Mutating a minibinder against a UspA domain

An isoleucine on a short helix, flanked by a tyrosine and a nearby leucine, marked the binding site on the target, a UspA domain-containing protein from Lactobacillaceae. The site also took in a glycine-rich loop and an acidic helix. All structures and binding changes described here were predictions of a computational model, and none was observed experimentally.

Target sequence: MTKVEPLIFKRILLTIDADDPQANEKALSYAVTQAKEFGAELGICSVLEGDDINIYDSLTPKKLDEKRAALNAVIFKYVDAAKDFGIENVSAIASEGGDIDNQILDDIIPDFKPDLLVCGADKDGEHHFYSISIKLAKRAKISVIVVR

Starting minibinder, 94 residues: GFEMPRAPASELTADERAEFLLEIADEFEEYISELKEEAPESRAVRRQGNLSKSFIRLLRKHIAKNPVSEADFEAYQDKLEELYDALMFDFENR

Structure prediction before any mutation:
């Protein structure tokens, strides 16, 4: 019989939703707890949604930079909270140019190379099969934790 | 390869401007996909391609609901050229 081996995550990616601070805080709590326990690197990411950008903003570099800065500011709040918890190796990661799930799966994950994805539950709960967290869990090739 | 075309706004009607932009959007999006496949390991090409596709999506959405004015047509063409040039730069320096 093969012995049960520990499962150790070395690179944890936390996704946050700027519009759901309570879900973010609970998911962050899980992510930093696991990062501390495993000595893992932590990436904290969010995606600049297309709905938050109109075409005239995308033609105006200054306005687009302001939206990028606003998203990064949100991410940095959670990075600072993770550092206050004691996680020293924490990265802020922003992405844009697509749907949230696609940007996480096709841009952020290939670049950060996490072995665990942590996300909060969607506001509408688990009855919505098209929710971001369910799409991520279905399509990701790594372990996924949806924190309720 | 694909070369980004340009047309003078004053020589086209609003409908012709929209048709021109939609044709470019289709061709540019296909070309972006080709470059991403040719350089699958390049983060720069992937990210610049995604930014270009994001603008294309916004452009299609906007012109489906709004006539394309001469000023907007010129601005959209300027942006498409900027995105194309950035993508080519990233591809050549991958």
């Amino acid at each position: 019989m093969t012995k049960v081996e520990p499962l150790i995550f070395k690179r944890i990616l936390l996704t946050i939703d700027a519009d759901d601070p309570q879900a973010n805080e609970k998911a962050l709590s899980y992510a930093v707890t696991q990062a501390k326990e495993f000595g893992a690197e932590l990436g904290i990411c969010s995606v600049l949604e297309g709905d938050d950008i109109n075409i005239y903003d995308s033609l105006t570099p200054k306005k687009l930079d302001e939206k990028r800065a606003a998203l990064n500011a949100v991410i940095f709040k959670y990075v600072d909270a993770a550092k206050d918890f004691g996680i020293e190796n924490v990265s802020a990661i922003a992405s844009e140019g697509g749907d949230i799930d696609n940007q996480i799966l096709d841009d952020i994950i290939p670049d950060f190379k996490p072995d665990l994805l942590v996300c909060g539950a969607d506001k509408d709960g688990e009855h919505h099969f098209y929710s971001i967290s369910i799409k991520l869990a279905k399509r990701a090739k790594i372990s996924v934790i949806v924190v309720r | 390869g694909f070369e980004m075309p340009r047309a003078p706004a004053s020589e086209l009607t609003a409908d012709e401007r929209a048709e021109f932009l939609l044709e470019i959007a289709d061709e540019f999006e296909e070309y972006i996909s080709e470059l991403k496949e040719e350089a699958p390991e390049s983060r720069a090409v992937r990210r610049q391609g995604n930014l270009s596709k994001s603008f294309i999506r916004l452009l299609r959405k906007h012109i489906a609901k709004n006539p394309v004015s001469e000023a907007d047509f010129e601005a959209y063409q300027d942006k498409l050229e900027e995105l194309y040039d950035a993508l080519m730069f990233d591809f050549e320096n991958r």

The binder's second helix ran across the site, while its third helix helped cover target Ile55, Tyr56 and Leu59. In each trial, a script mutated the baseline, meaning the best binder so far.

In trial 1, p.Ser54Tyr + p.Phe55Met was predicted to be strongly deleterious. On the second helix, Ser54 had rested against target Gly97, and Phe55 against target Ile55 and Leu59. The variant could not be placed reliably, so crowding by tyrosine and loss of the phenyl ring were both possible causes.

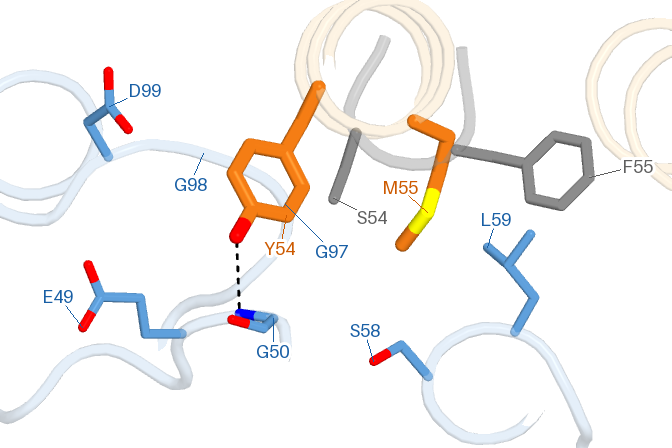
Binder p.Ser54Tyr + p.Phe55Met near target Leu59 and Gly97, with old side chains gray, new ones orange and target residues blue. Throughout, dashed lines are the polar contacts of just the one model drawn; some don't hold up in repeat predictions, and the text doesn't count them.

With p.Phe55Asn + p.His62Val in trial 2, computed binding went down sharply. Binder His62 had covered target Ile55 and hydrogen-bonded to Tyr56. Valine's side chain cannot make that bond, and asparagine probably suited the hydrophobic patch poorly, but no dependable complex emerged to confirm either idea.

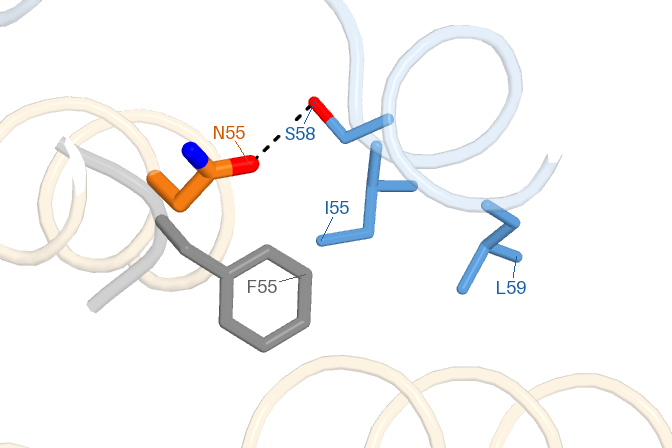
Binder p.Phe55Asn beside target Ile55, Ser58 and Leu59.

Trial 3, p.Leu51Asn + p.His62Leu, was computed to be highly unfavorable, with no clear binding mode. Binder Leu51 had leaned on target Glu96. Replacing His62 again removed a hydrogen-bonding partner of target Tyr56, though neither mutation was tested alone.

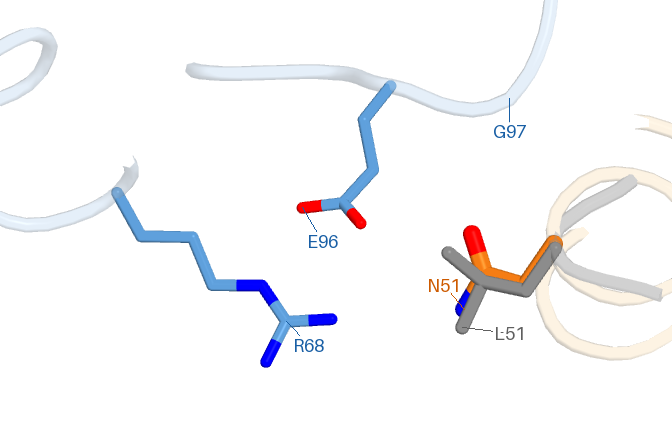
Binder p.Leu51Asn, laid onto the earlier pose, near target Arg68 and Glu96.

The variant in trial 4, p.Arg57Gln + p.Leu58Trp, was predicted to bind far more weakly. Binder Arg57 had only grazed target Gly98 and Asp99, whereas Leu58 had nestled against target Ile53 and Ile55. Tryptophan may have been too large there, although its placement was uncertain.

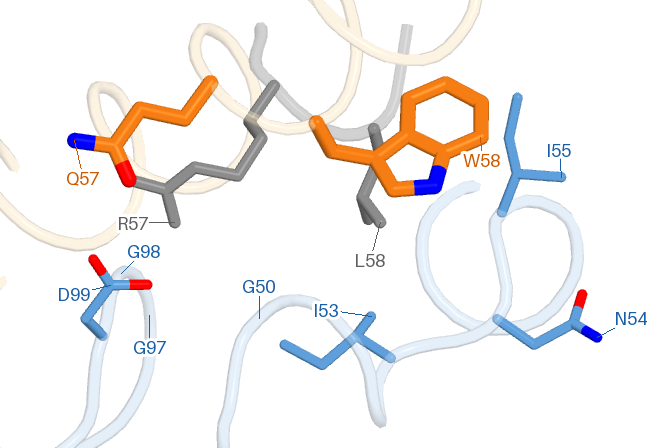
Binder p.Arg57Gln + p.Leu58Trp near target Ile53, Ile55 and Asp99.

In trial 5, p.Ala25Gly + p.Ser54Leu greatly improved the modelled interface and became the baseline. Position 25, on the first helix, had no lasting target contact either way. Leu54 lay against target Glu96, where serine had met Gly97, plausibly burying more nonpolar surface. Binder Asn50 also settled against Glu96, and binder Arg46 gained a salt bridge to target Asp111, while Arg47 lost its bridge to target Asp107.

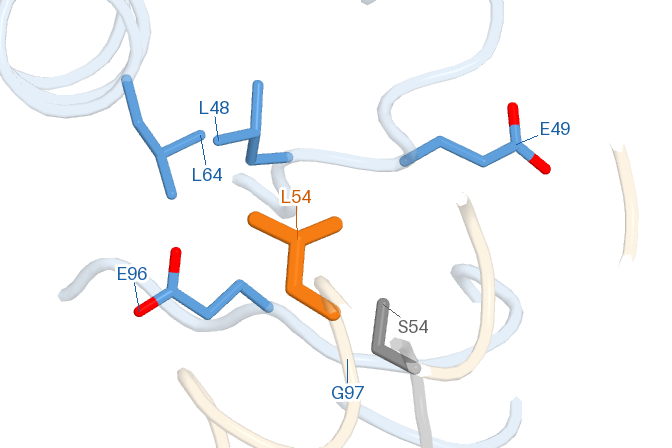
Binder p.Ser54Leu among target Leu64, Glu96 and Gly97.

Trial 6 introduced p.Leu51Ser + p.Leu59Lys, and computed binding fell steeply. In the baseline, binder Leu51 touched target Arg68, and binder Leu59 touched target Ile55. No credible pose resulted, perhaps because lysine brought a charge to the hydrophobic patch.

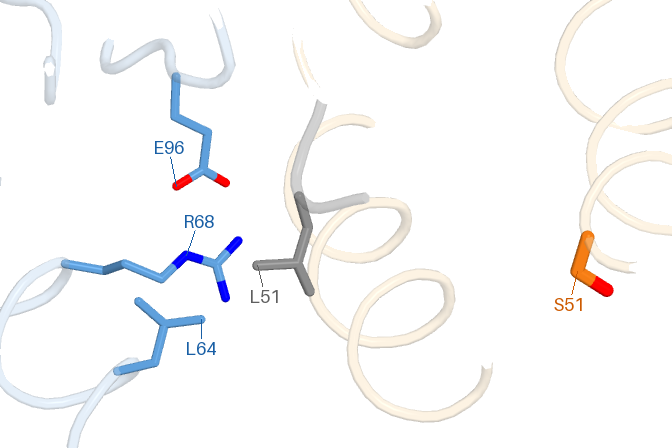
Binder p.Leu51Ser, laid onto the earlier pose, near target Leu64, Arg68 and Glu96.

For trial 7, p.Asn50Arg + p.Leu54Ala was predicted to be strongly deleterious. Binder Asn50 had contacted target Glu96 and hydrogen-bonded to Asp107; arginine instead paired with target Asp111, and the binder shifted. Ala54 still reached Glu96, but binder Arg43 and Arg46 lost salt bridges to target Asp111 and Asp107, respectively. The new charge pairing apparently did not compensate.

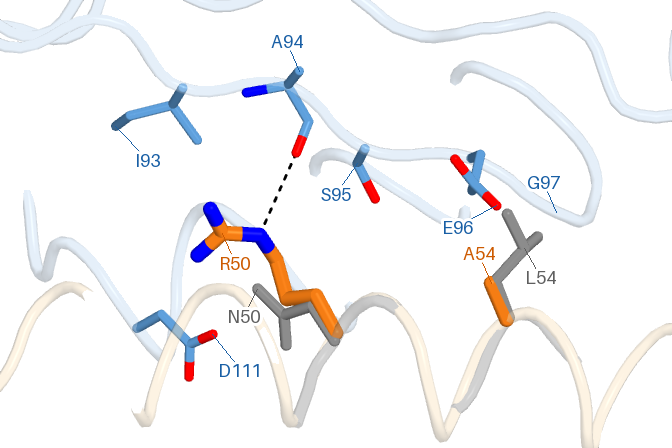
Binder p.Asn50Arg + p.Leu54Ala near target Glu96 and Asp111, with the old binder laid onto the new pose.

With p.Gly25Ala + p.Leu54Met in trial 8, the modelled interface deteriorated greatly. The restored alanine made no steady target contact. Met54 lay against target Ile53 and Gly97 instead of Glu96, which binder Asn50 also left, suggesting that hydrophobicity alone was not enough at position 54.

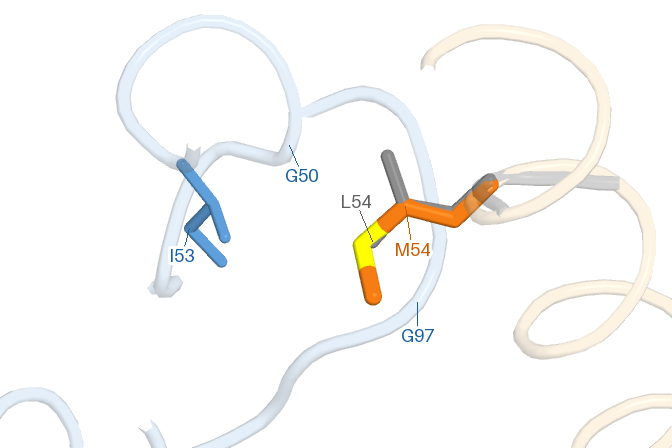
Binder p.Leu54Met near target Ile53 and Gly97, with the old binder laid onto the new pose.

Trial 9, p.Arg46Lys + p.Asp72Tyr, was computed to be highly unfavorable and gave no trustworthy pose. Binder Arg46 had bridged target Asp107 and Asp111, while Asp72, on the third helix, had hydrogen-bonded to target Tyr56. Lysine kept the charge but may have lacked arginine's span, and tyrosine may have crowded Tyr56.

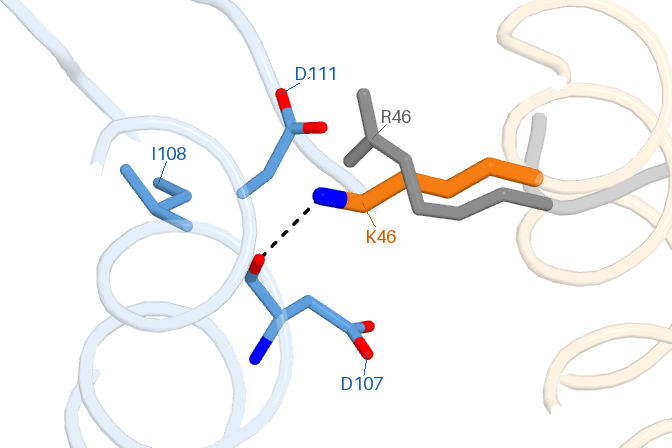
Binder p.Arg46Lys facing target Asp107, Ile108 and Asp111.

In trial 10, p.Lys53Arg + p.Phe55Gln sent computed binding far down. Binder Lys53 had lain along target Gly97. Arginine preserved its charge, so the polar glutamine facing target Ile55 and Leu59 seemed the likelier cause, but the complex was too uncertain to tell.

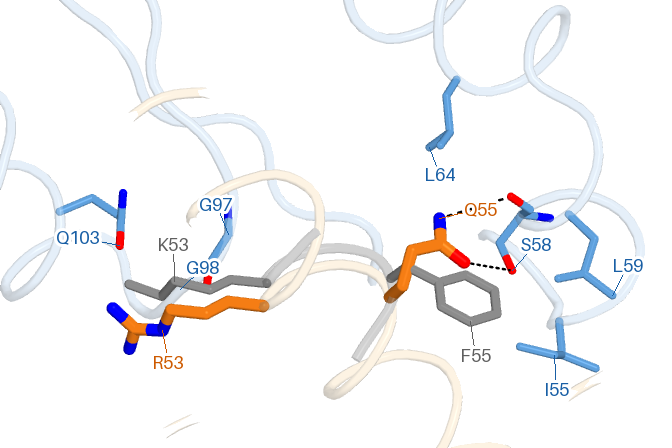
Binder p.Lys53Arg + p.Phe55Gln near target Ile55, Leu59 and Gly97.

The variant in trial 11, p.Lys53His + p.Ala75Val, was predicted to bind much more weakly. On the third helix, valine made fuller contact with target Leu59 than alanine had. However, His53 only brushed target Gly97, and binder Asn50 and Leu54 both left target Glu96, losses that may have outweighed the added packing.

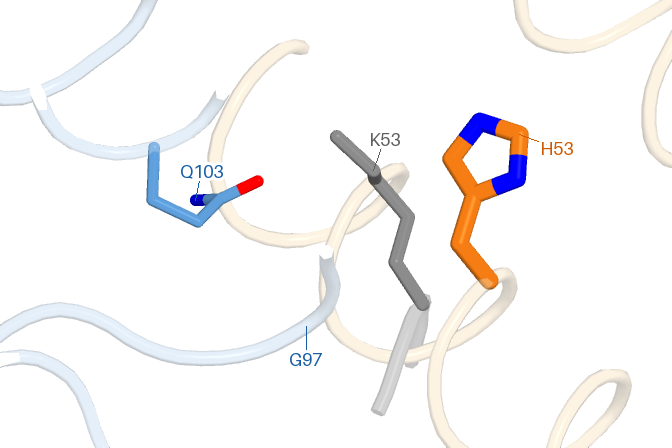
Binder p.Lys53His beside target Gly97 and Gln103.

Trial 12 combined p.Arg43Asn + p.Leu54Tyr and was predicted to be strongly deleterious. Tyr54 exchanged target Glu96 for Gly50, Gly97 and Gly98, hydrogen-bonding to the Gly50 backbone. Meanwhile, the short, neutral Asn43 gave up the salt bridge to target Asp111, as did binder Arg46. The new contacts seemingly counted for less than the old.

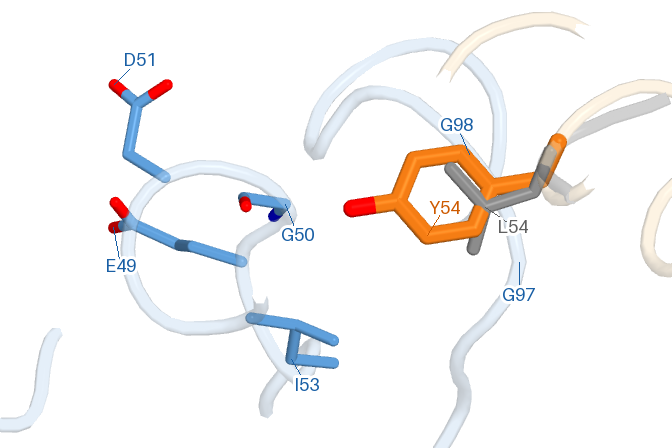
Binder p.Leu54Tyr near target Gly50, Gly97 and Gly98, with the old binder laid onto the new pose.

In trial 13, p.Leu51Ala + p.Tyr76Phe was computed to be favorable, and both mutations joined the baseline. Ala51 only skimmed target Arg68, where leucine had rested. On the third helix, Phe76 kept target Ile55 and Leu59 and added Tyr56, so removing the hydroxyl may have let the ring fit better. Binder Lys61 also gained a hydrogen bond to the target Gly50 backbone. The two mutations' contributions could not be separated.

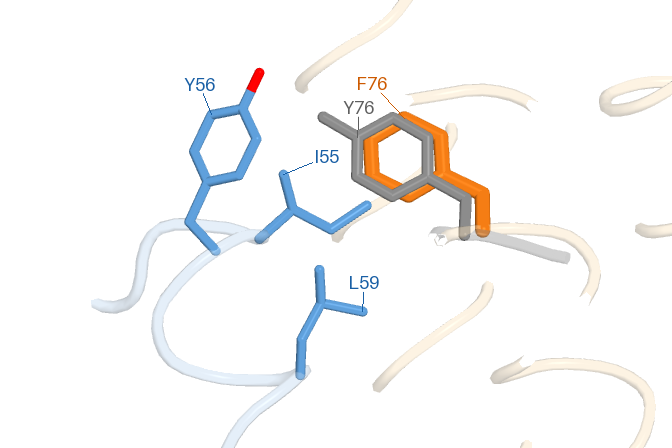
Binder p.Tyr76Phe against target Ile55, Tyr56 and Leu59.

With p.Leu54Ser + p.Phe55Trp in trial 14, the modelled interface deteriorated severely. Ser54 hydrogen-bonded to the target Gly98 backbone but lacked leucine's contacts with target Leu64 and Glu96. Trp55 stayed on the hydrophobic patch and hydrogen-bonded to target Ser58. The binder moved, however, and its Asn50 lost target Glu96 and Asp107, possibly costing more than the new bonds offered.

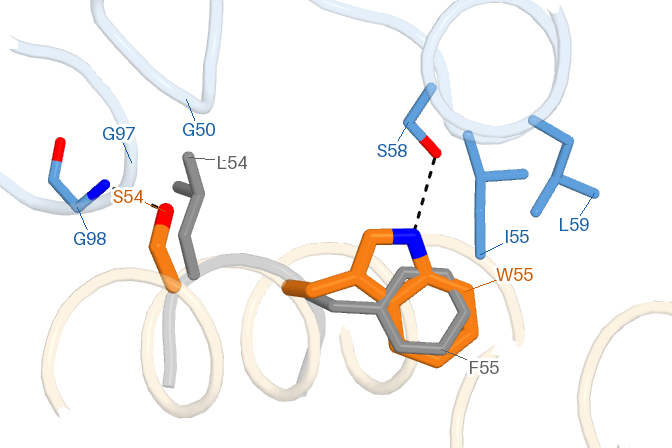
Binder p.Leu54Ser + p.Phe55Trp near target Ser58 and Gly98, with the old binder laid onto the new pose.

Trial 15, p.Phe55Thr + p.Arg57Leu, was predicted to be neutral and was not carried forward. Thr55 traded packing against target Ile55 and Leu59 for a hydrogen bond to Ser58. Leu57 kept target Gly98 but lost the salt bridge arginine had by then formed with Asp99. New bonds from binder Arg46 and Lys79 to the target backbone may have compensated. In this combination, position 55 did not need a ring.

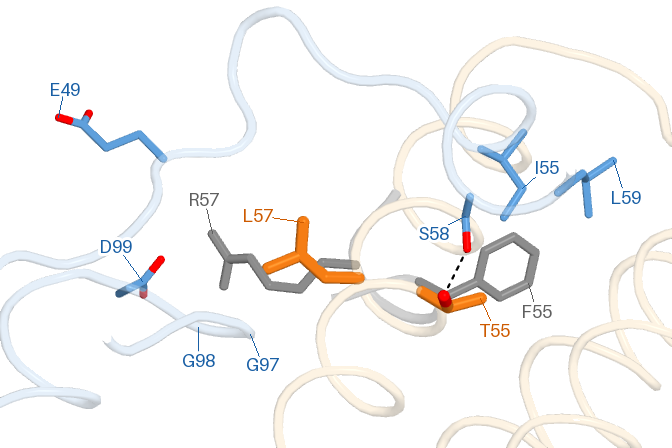
Binder p.Phe55Thr + p.Arg57Leu near target Ser58, Gly98 and Asp99.

In trial 16, p.Leu54Asn + p.Leu58Tyr drove computed binding sharply down, leaving no reliable pose. Binder Leu54 had contacted target Leu64 and Glu96, and Leu58 had contacted target Ile53 and Ile55. A polar amide and a bulky ring probably fitted these surfaces less well.

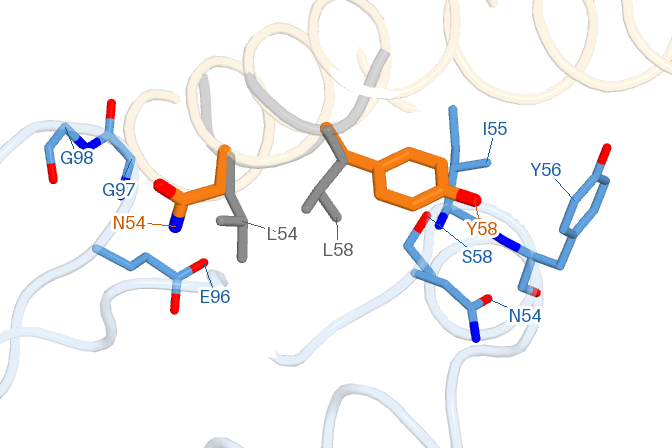
Binder p.Leu54Asn + p.Leu58Tyr, laid onto the earlier pose, near target Ile55 and Glu96.

The best design came from trial 13 and carried p.Ala25Gly + p.Leu51Ala + p.Ser54Leu + p.Tyr76Phe. It was predicted to bind far more tightly than the starting binder, with a confidently modelled interface.

Final sequence: GFEMPRAPASELTADERAEFLLEIGDEFEEYISELKEEAPESRAVRRQGNASKLFIRLLRKHIAKNPVSEADFEAFQDKLEELYDALMFDFENR

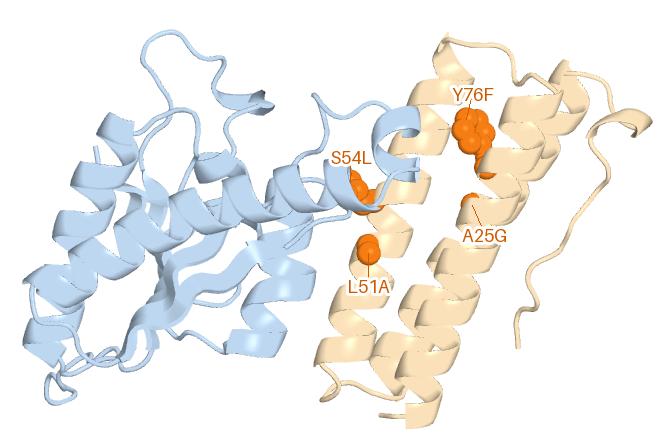
The whole final complex, with the target pale blue, the binder pale orange and side chains that differ from the start as orange spheres.

Overall, the predictions favored a largely nonpolar cover over target Ile53, Ile55, Tyr56 and Leu59, supplied by binder Phe55, Leu58, Leu59 and Phe76 and edged by His62 and the hydrogen-bonding Asp72. At binder position 54 they favored leucine, reaching target Leu64 and Glu96, while alanine sufficed at 51. The target's acidic helix was best matched by binder Arg43 and Arg46, with a neutral Asn50 bonding to target Asp107. Binder Lys53, Arg57 and Lys61 supplied long, basic side chains along the target's loops.

The predictions disfavored variants that replaced binder Leu54, His62, Arg43 or Arg46, put a large aromatic at 58, or placed a charge at 59. Among replacements for Phe55, only threonine, paired with Leu57, was tolerated. Because mutations came in pairs, these preferences remained inferences, but a new hydrogen bond or salt bridge repeatedly failed to raise computed binding when established contacts were lost.